User: The target is a GNAT family N-acetyltransferase from Curtobacterium.

Target sequence: MTDEPLLEIRSASETDAASVAAVVVRAYANEQGWVSDAELVTGERTSPDQVRAMIRAPRSVVLVAVHDATIVATCHLRASDRATAHLGMLAVDPAWQSRGISRRLRTAAIAYAEEALACESVELEVLSVHEGLRRVYERSGFIATGETRPFPAHVARVAGLHFVVLRRSLGASGQNPDV

Starting minibinder: RRRRRTPDFTYIFGRGEEDGEEFYWAFALDRKTRDPLLLEKPADEFRELGEEAFFRETERAARRDRRRYR

Backbone model:
């Protein structure tokens, strides 16, 4: 029997902002092969002030996974309307990867988008070089929209680096796989 | 997916599968604060525990989290 650590998933408060930003920085540090500043993998630098702004904004939530009072993973969910919620900043501390934490955060975020934000779909972006991660999302019911978004060229170490947009339908209007 | 509502919480229960491994999850949303909670169990643990016991565990966890914020 495998001993899996107990994890709590909750919304972040403003006092969590520095810890959240630090997890994002650590989680993206291994992207040095693609970008000159790993903090910009999300397209923008993540700082405690930016996290606090995410927490304060209407129809916006930062979710965290916590083990022994330590934040080990985070994501951000925001919607400007009732059509599509945007899931971003999904980051798992490197010491905690490959333990299903990103899946747990994704499950909570999808449920939150449907129940708290009343959205019809969830959208996320995957860096173009992360083909394995894209396939994971596609197997989970996300579908490529055909849309791409630019990545700042001054921090890209590979030509043509960009984001691929994936979307998943929510709610009673469509059948969603349980995940 | 199954949904239950009380005056204080909305609960959603679901089953998931990833890489051939089945698991069950419970999502609780505080109806006033909108604070979420997620619990998950591997399928073997869920079958041992039972659906009603998992619901009670989720309900206890959600109420405990509410007290932390007071």
């Amino acid at each position: 029997m495998t001993d899996e650590p107990l994890l709590e998933i909750r919304s972040a408060s403003e006092t969590d902002a520095a810890s959240v930003a630090a997890v994002v920085v650590r989680a993206y540090a291994n992207e040095q092969g693609w970008v000159s500043d790993a903090e910009l993998v999300t397209g923008e630098r993540t700082s405690p002030d930016q996290v606090r702004a995410m927490i304060r904004a209407p129809r916006s939530v930062v979710l965290v996974a916590v083990h022994d009072a330590t934040i080990v993973a985070t994501c951000h969910l925001r919607a400007s309307d009732r059509a599509t919620a945007h899931l971003g900043m999904l980051a798992v501390d490197p010491a905690w990867q490959s333990r299903g934490i990103s899946r747990r955060l994704r499950t909570a975020a999808i449920a939150y988008a449907e129940e708290a934000l009343a959205c019809e779909s969830v959208e996320l972006e995957v860096l173009s070089v992360h083909e394995g991660l894209r396939r994971v999302y596609e197997r989970s019911g996300f579908i490529a929209t055909g849309e791409t978004r630019p990545f700042p060229a001054h921090v890209a170490r590979v030509a043509g680096l960009h984001f691929v947009v994936l979307r998943r339908s929510l709610g009673a209007s469509g059948q969603n796989p349980d995940v | 997916r199954r949904r239950r509502r009380t005056p204080d919480f909305t609960y959603i229960f679901g089953r998931g599968e990833e890489d051939g491994e089945e698991f069950y999850w419970a999502f609780a949303l505080d109806r006033k604060t909108r604070d979420p909670l997620l619990l998950e169990k591997p399928a073997d643990e869920f079958r041992e525990l039972g659906e009603e016991a998992f619901f009670r565990e989720t309900e206890r966890a959600a109420r405990r989290d509410r007290r932390r914020y007071r």

All structures and binding changes here are computed predictions, unconfirmed by experiment.

What happens with valine in place of the binder's Arg3, asparagine in place of Glu18 and arginine in place of Tyr69?

Expert: This mutant comes out far behind the start in the prediction, with no reliable placement on the target. Losing the salt bridges from Arg3 to target Glu115 and from Glu18 to target Arg103 and Arg106 may contribute. The start remains the working design.

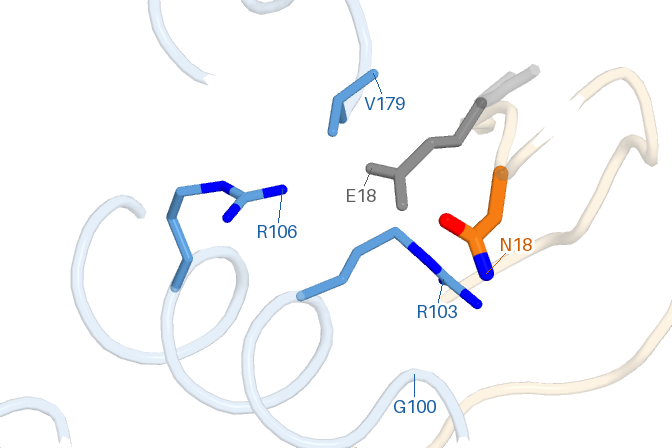
Asparagine (orange) in place of Glu18 (gray), overlaid on the earlier pose near target Arg103 and Arg106 (blue). These views use one predicted model apiece and draw its polar contacts as dashes; some don't hold up in repeat predictions, and the text doesn't count them.

User: And lysine in place of Trp25, tyrosine in place of Pro36 and alanine in place of Asp65?

Expert: Predicted affinity is far lower, and the binding mode is uncertain. Originally Trp25 rests on target Thr107, and Pro36 on target Arg10, Ser11 and Tyr112. Added charge or bulk could disrupt those fits, but the effects cannot be separated.

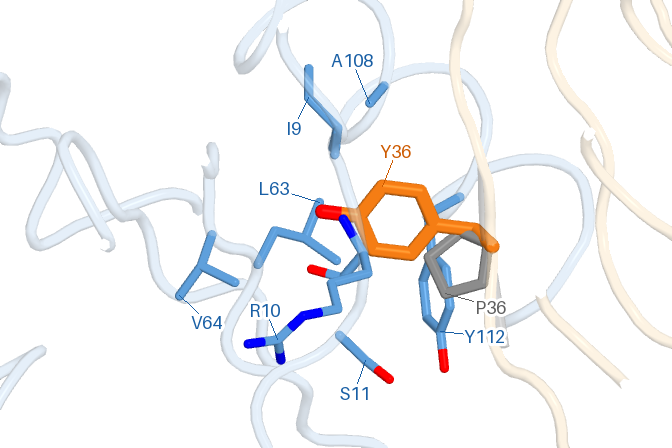
Tyrosine in place of Pro36, overlaid on the earlier pose near target Arg10, Ser11 and Tyr112.

User: What about lysine in place of Arg15, aspartate in place of Phe23 and isoleucine in place of Pro36?

Expert: It scores far below the working design, without a dependable modelled complex. Besides altering position 36, it removes the Phe23 ring that lies against target Arg103. Arg15 only grazes the target's tail.

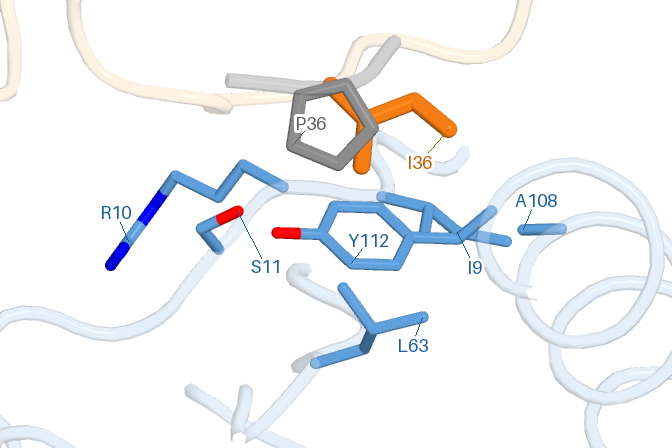
Isoleucine in place of Pro36, beside target Arg10, Ser11 and Tyr112.

User: Lysine in place of Phe27, valine in place of Pro36 and lysine in place of Asp65?

Expert: The prediction puts this far behind, with no convincing placement. Phe27, on the binder's third strand, covers Ala108, Ala111 and Tyr112 of a target helix. Lysine probably suits that nonpolar patch poorly, though it is not tested alone.

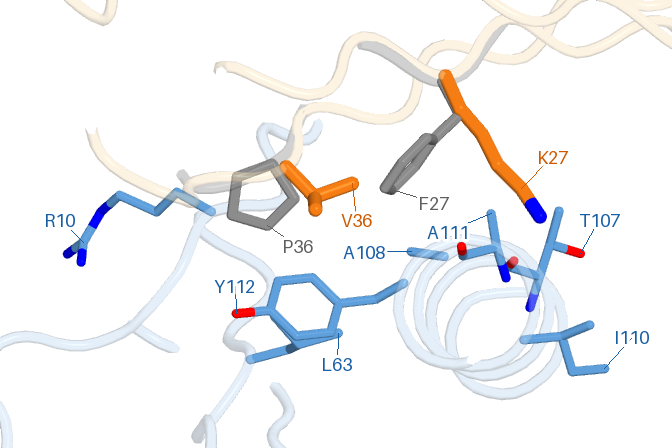
Valine in place of Pro36 and lysine in place of Phe27, overlaid on the earlier pose near target Ala108, Ala111 and Tyr112.

User: How does valine in place of Ile12 fare?

Expert: It comes out ahead in the prediction and becomes the working design. This second-strand position still touches target Glu115, which the binder's Phe27 now reaches too. The shorter side chain may let the sheet settle closer.

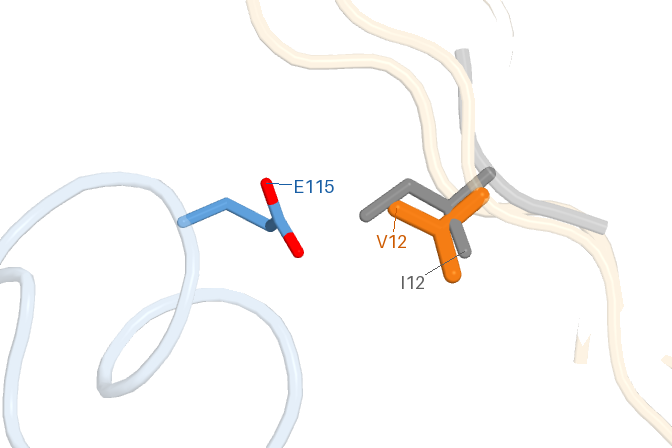
Valine in place of Ile12, beside target Glu115.

User: Tyrosine in place of Phe23, leucine in place of Phe27 and glycine in place of Arg34?

Expert: Predicted affinity is much lower, and no trustworthy pose emerges. The mutant gives up Phe27's broad aromatic contact with the target helix and Arg34's hydrogen bond to the backbone of target Ala116. Either loss could matter.

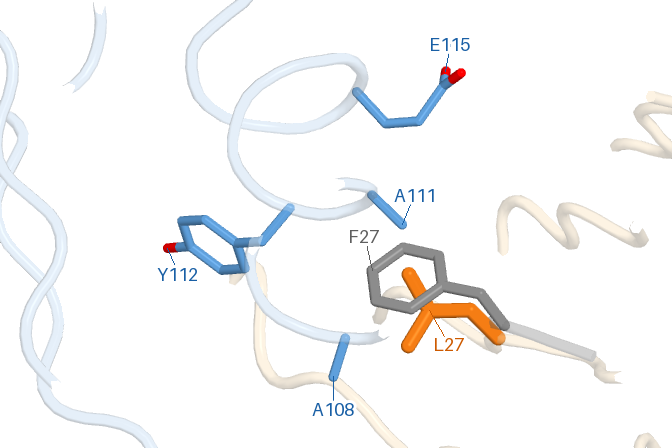
Leucine in place of Phe27, facing target Ala108, Ala111, Tyr112 and Glu115.

User: Methionine in place of Arg3, lysine in place of Glu18 and proline in place of Glu21?

Expert: This scores far below the working design, with its position unresolved. Methionine cannot keep Arg3's salt bridges to target Glu114 and Glu115, lysine reverses the charge facing target Arg106, and proline may distort the third strand.

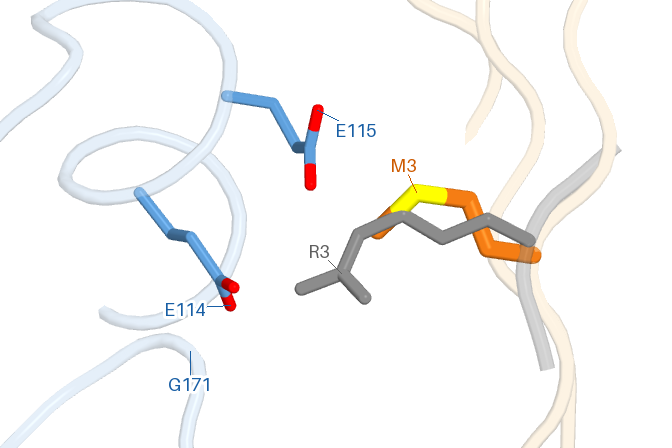
Methionine in place of Arg3, near target Glu114 and Glu115.

User: Lysine in place of Arg3, tyrosine in place of Gly16 and asparagine in place of Arg34?

Expert: Predicted affinity is higher, and all three carry forward. Lys3 preserves the salt bridges to target Glu114 and Glu115. Where glycine has no lasting contact, Tyr16 leans on target Arg103, taking over from the binder's Glu18, and hydrogen-bonds to target Arg106 and Ser140. Asn34 loses the bond to target Ala116. The tyrosine plausibly helps, but no mutant isolates it.

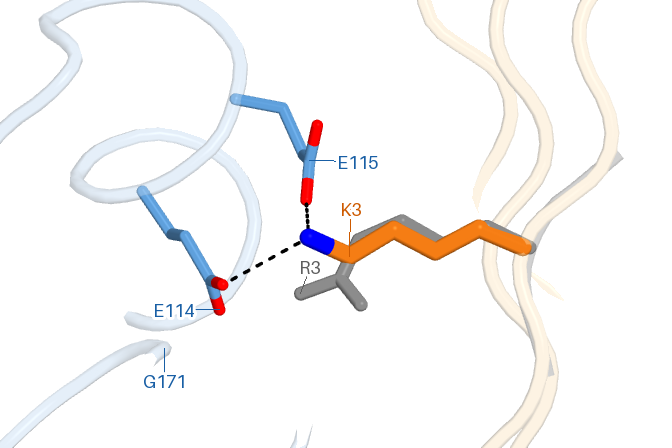
Lysine in place of Arg3, near target Glu114 and Glu115.

User: What about alanine in place of Pro36 and asparagine in place of Asp65?

Expert: The pair scores above the working design and is kept. Unlike proline, alanine has a backbone NH to donate, and the binder's fourth strand now pairs with a target strand: Ala36 with target Ser11, and Leu38 with target Ile9. On the binder's second helix, Asn65 removes a negative charge near target Glu8 and contacts target Arg10. Both substitutions may contribute.

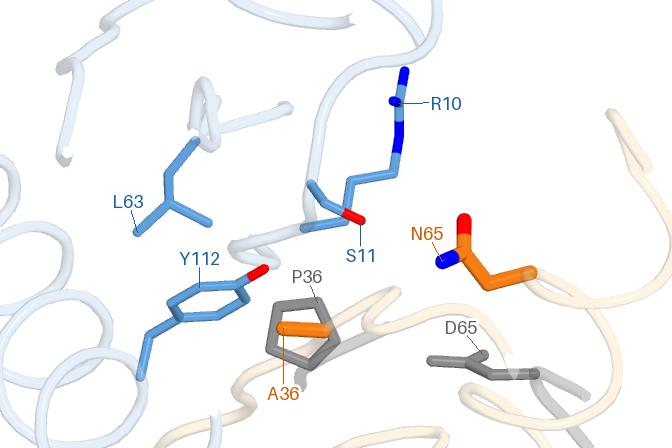
Alanine in place of Pro36 and asparagine in place of Asp65, with target Arg10, Ser11 and Tyr112.

User: And leucine in place of Ala36?

Expert: It comes out behind in the prediction. Leucine keeps the backbone bonds to target Ser11 and adds contact with target Arg10 and Leu63, but the binder's Asn34 loses its hydrogen bond to target Tyr112. The bulk may disturb the neighbouring fit, so alanine stays.

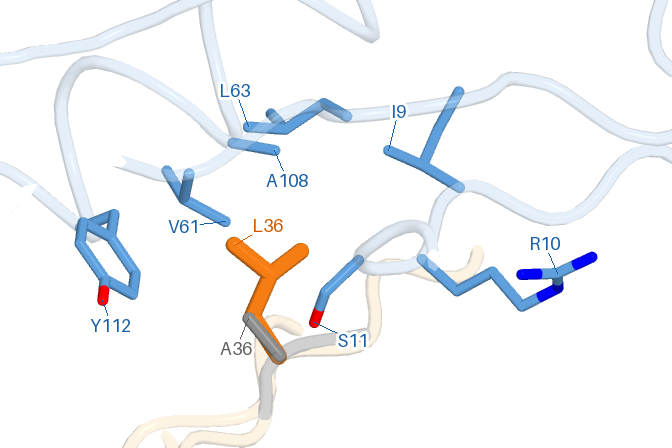
Leucine in place of Ala36, among target Arg10, Ser11, Leu63 and Tyr112.

User: Valine in place of Leu37 with phenylalanine in place of Tyr69?

Expert: Predicted affinity is about level, so neither is adopted. Val37 only brushes target Glu8, where leucine sits firmly, and either ring at loop position 69 meets target Ser13. New salt bridges from the binder's Arg64 and Arg68 bring no evident net gain.

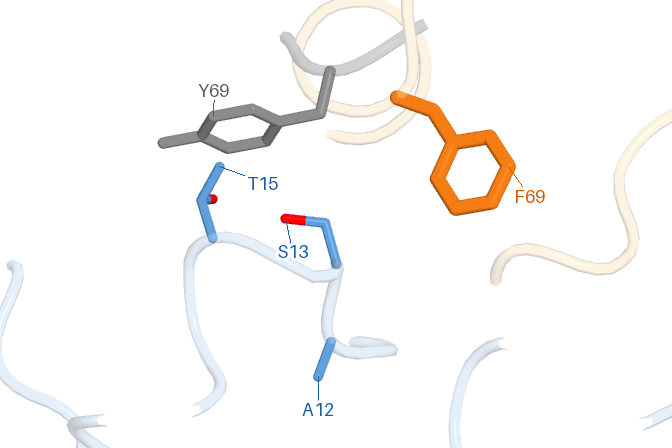
Phenylalanine in place of Tyr69, beside target Ala12 and Ser13.

User: What does valine in place of Leu37 do alone?

Expert: It scores about the same, and the working design stands. Here either side chain contacts target Glu8, suggesting that this fourth-strand position tolerates both.

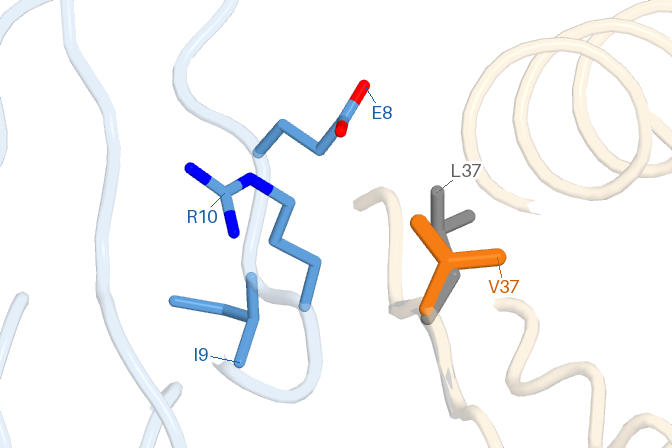
Valine in place of Leu37, alongside target Glu8, Ile9 and Arg10.

User: Serine in place of Glu21?

Expert: The prediction is essentially unchanged, and serine is not kept. Neither residue holds a persistent target contact from this third-strand position, which probably explains the indifference.

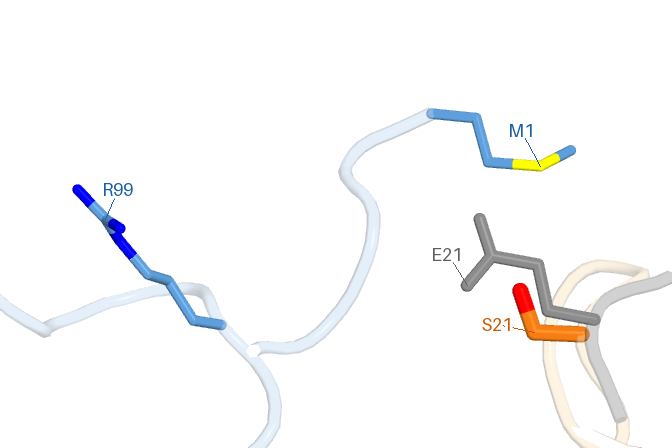
Serine in place of Glu21, with target Met1 and Arg99.

User: How about glutamine in place of Ala36?

Expert: Predicted affinity is far lower. The bonds to target Ser11 survive, and glutamine adds one to target Arg10's backbone, but the binder's Leu39 leaves target Glu8. A long polar group against target Leu63 and Tyr112 may be costly, though the contacts do not fully explain so large a drop.

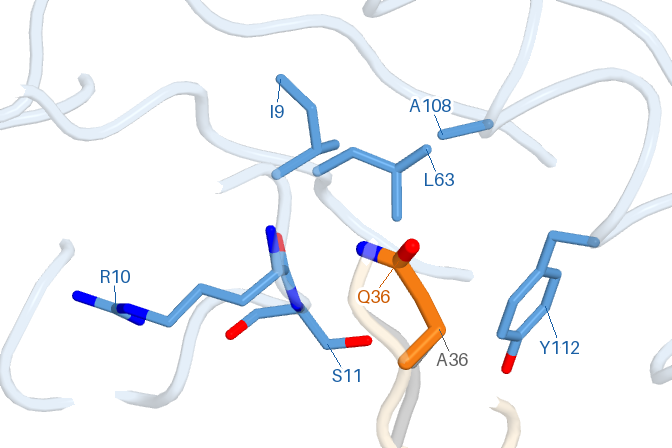
Glutamine in place of Ala36, among target Arg10, Ser11, Leu63 and Tyr112.

User: Alanine in place of Asp35, valine in place of Leu37 and phenylalanine in place of Tyr69?

Expert: This mutant comes out ahead in the prediction and becomes the working design. Position 37 moves from target Glu8 to Arg10, Phe69 spreads across target Ser11, Ala12 and Ser13, and Arg64 forms a salt bridge with target Glu8. The other two substitutions are neutral together, so Ala35 appears to make the difference in this combination. Its own contacts do not show why: like aspartate, it only skims target Ser11.

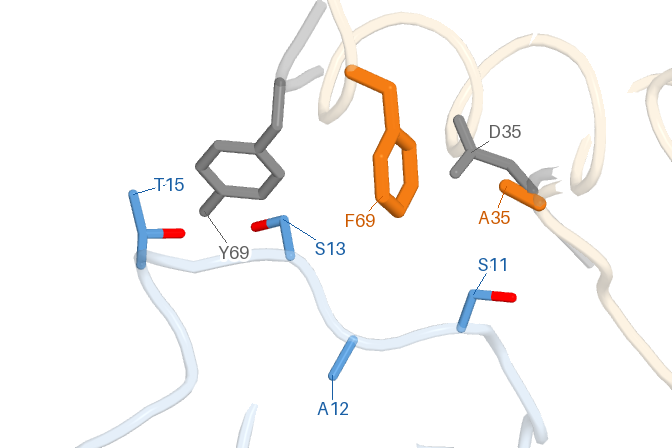
Phenylalanine in place of Tyr69 and alanine in place of Asp35, near target Ser11, Ala12 and Ser13.

User: Tyrosine in place of Leu38, leucine in place of Glu40 and valine in place of Arg68?

Expert: It scores far below the working design. Tyr38 keeps the backbone pairing and adds a hydrogen bond to target Thr107, but Leu40 forfeits salt bridges to target Arg103 and Arg104, and Val68 no longer reaches target Arg10. The binder shifts, lifting Trp25 off target Thr107 and Leu29 off target Glu115. Lost charge pairing and crowding are both plausible causes.

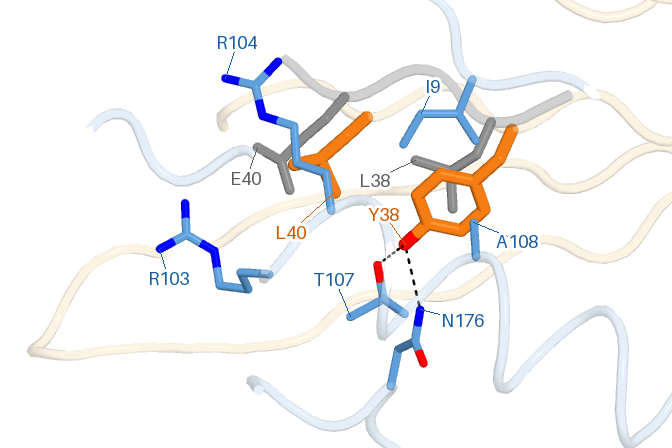
Tyrosine in place of Leu38 and leucine in place of Glu40, with target Ile9, Arg103, Arg104 and Thr107.

User: Which design is best overall?

Expert: The working design carrying Lys3, Val12, Tyr16, Asn34, Ala35, Ala36, Val37, Asn65 and Phe69. Its predicted affinity is far higher than the start's, and its interface is modelled with confidence.

Its sequence: RRKRRTPDFTYVFGRYEEDGEEFYWAFALDRKTNAAVLLEKPADEFRELGEEAFFRETERAARRNRRRFR

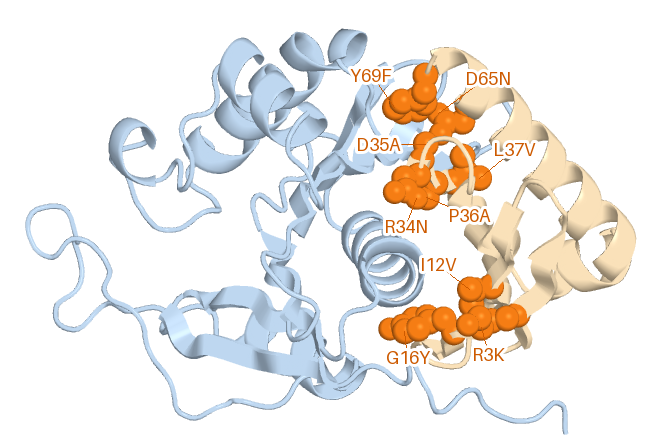
The whole final complex, with the target pale blue, the binder pale orange and side chains that differ from the start as orange spheres.

User: What does this target want from a binder?

Expert: The predictions favor a sheet that covers the target's helix and pairs with its strand. Binder Trp25, Phe27, Leu29 and Leu38 supply aromatic and aliphatic surface over target Thr107 through Ala116, with a compact valine at 12 and tyrosine at 16 alongside. The backbones of binder positions 36 and 38 bond to target Ser11 and Ile9, and alanine does best of the residues tried at 36.

Around that core, the favored design matches charges: a positive residue at 3 for target Glu115, glutamate at 40 for target Arg103 and Arg104, and arginine at 64 for target Glu8. It also has neutral residues at 35 and 65 and a ring at 69.

The predictions argue most directly against long side chains at 36, especially polar glutamine. Less certainly, since those substitutions come in groups, they disfavor putting charges in place of the sheet's aromatic residues or removing the flanking salt bridges.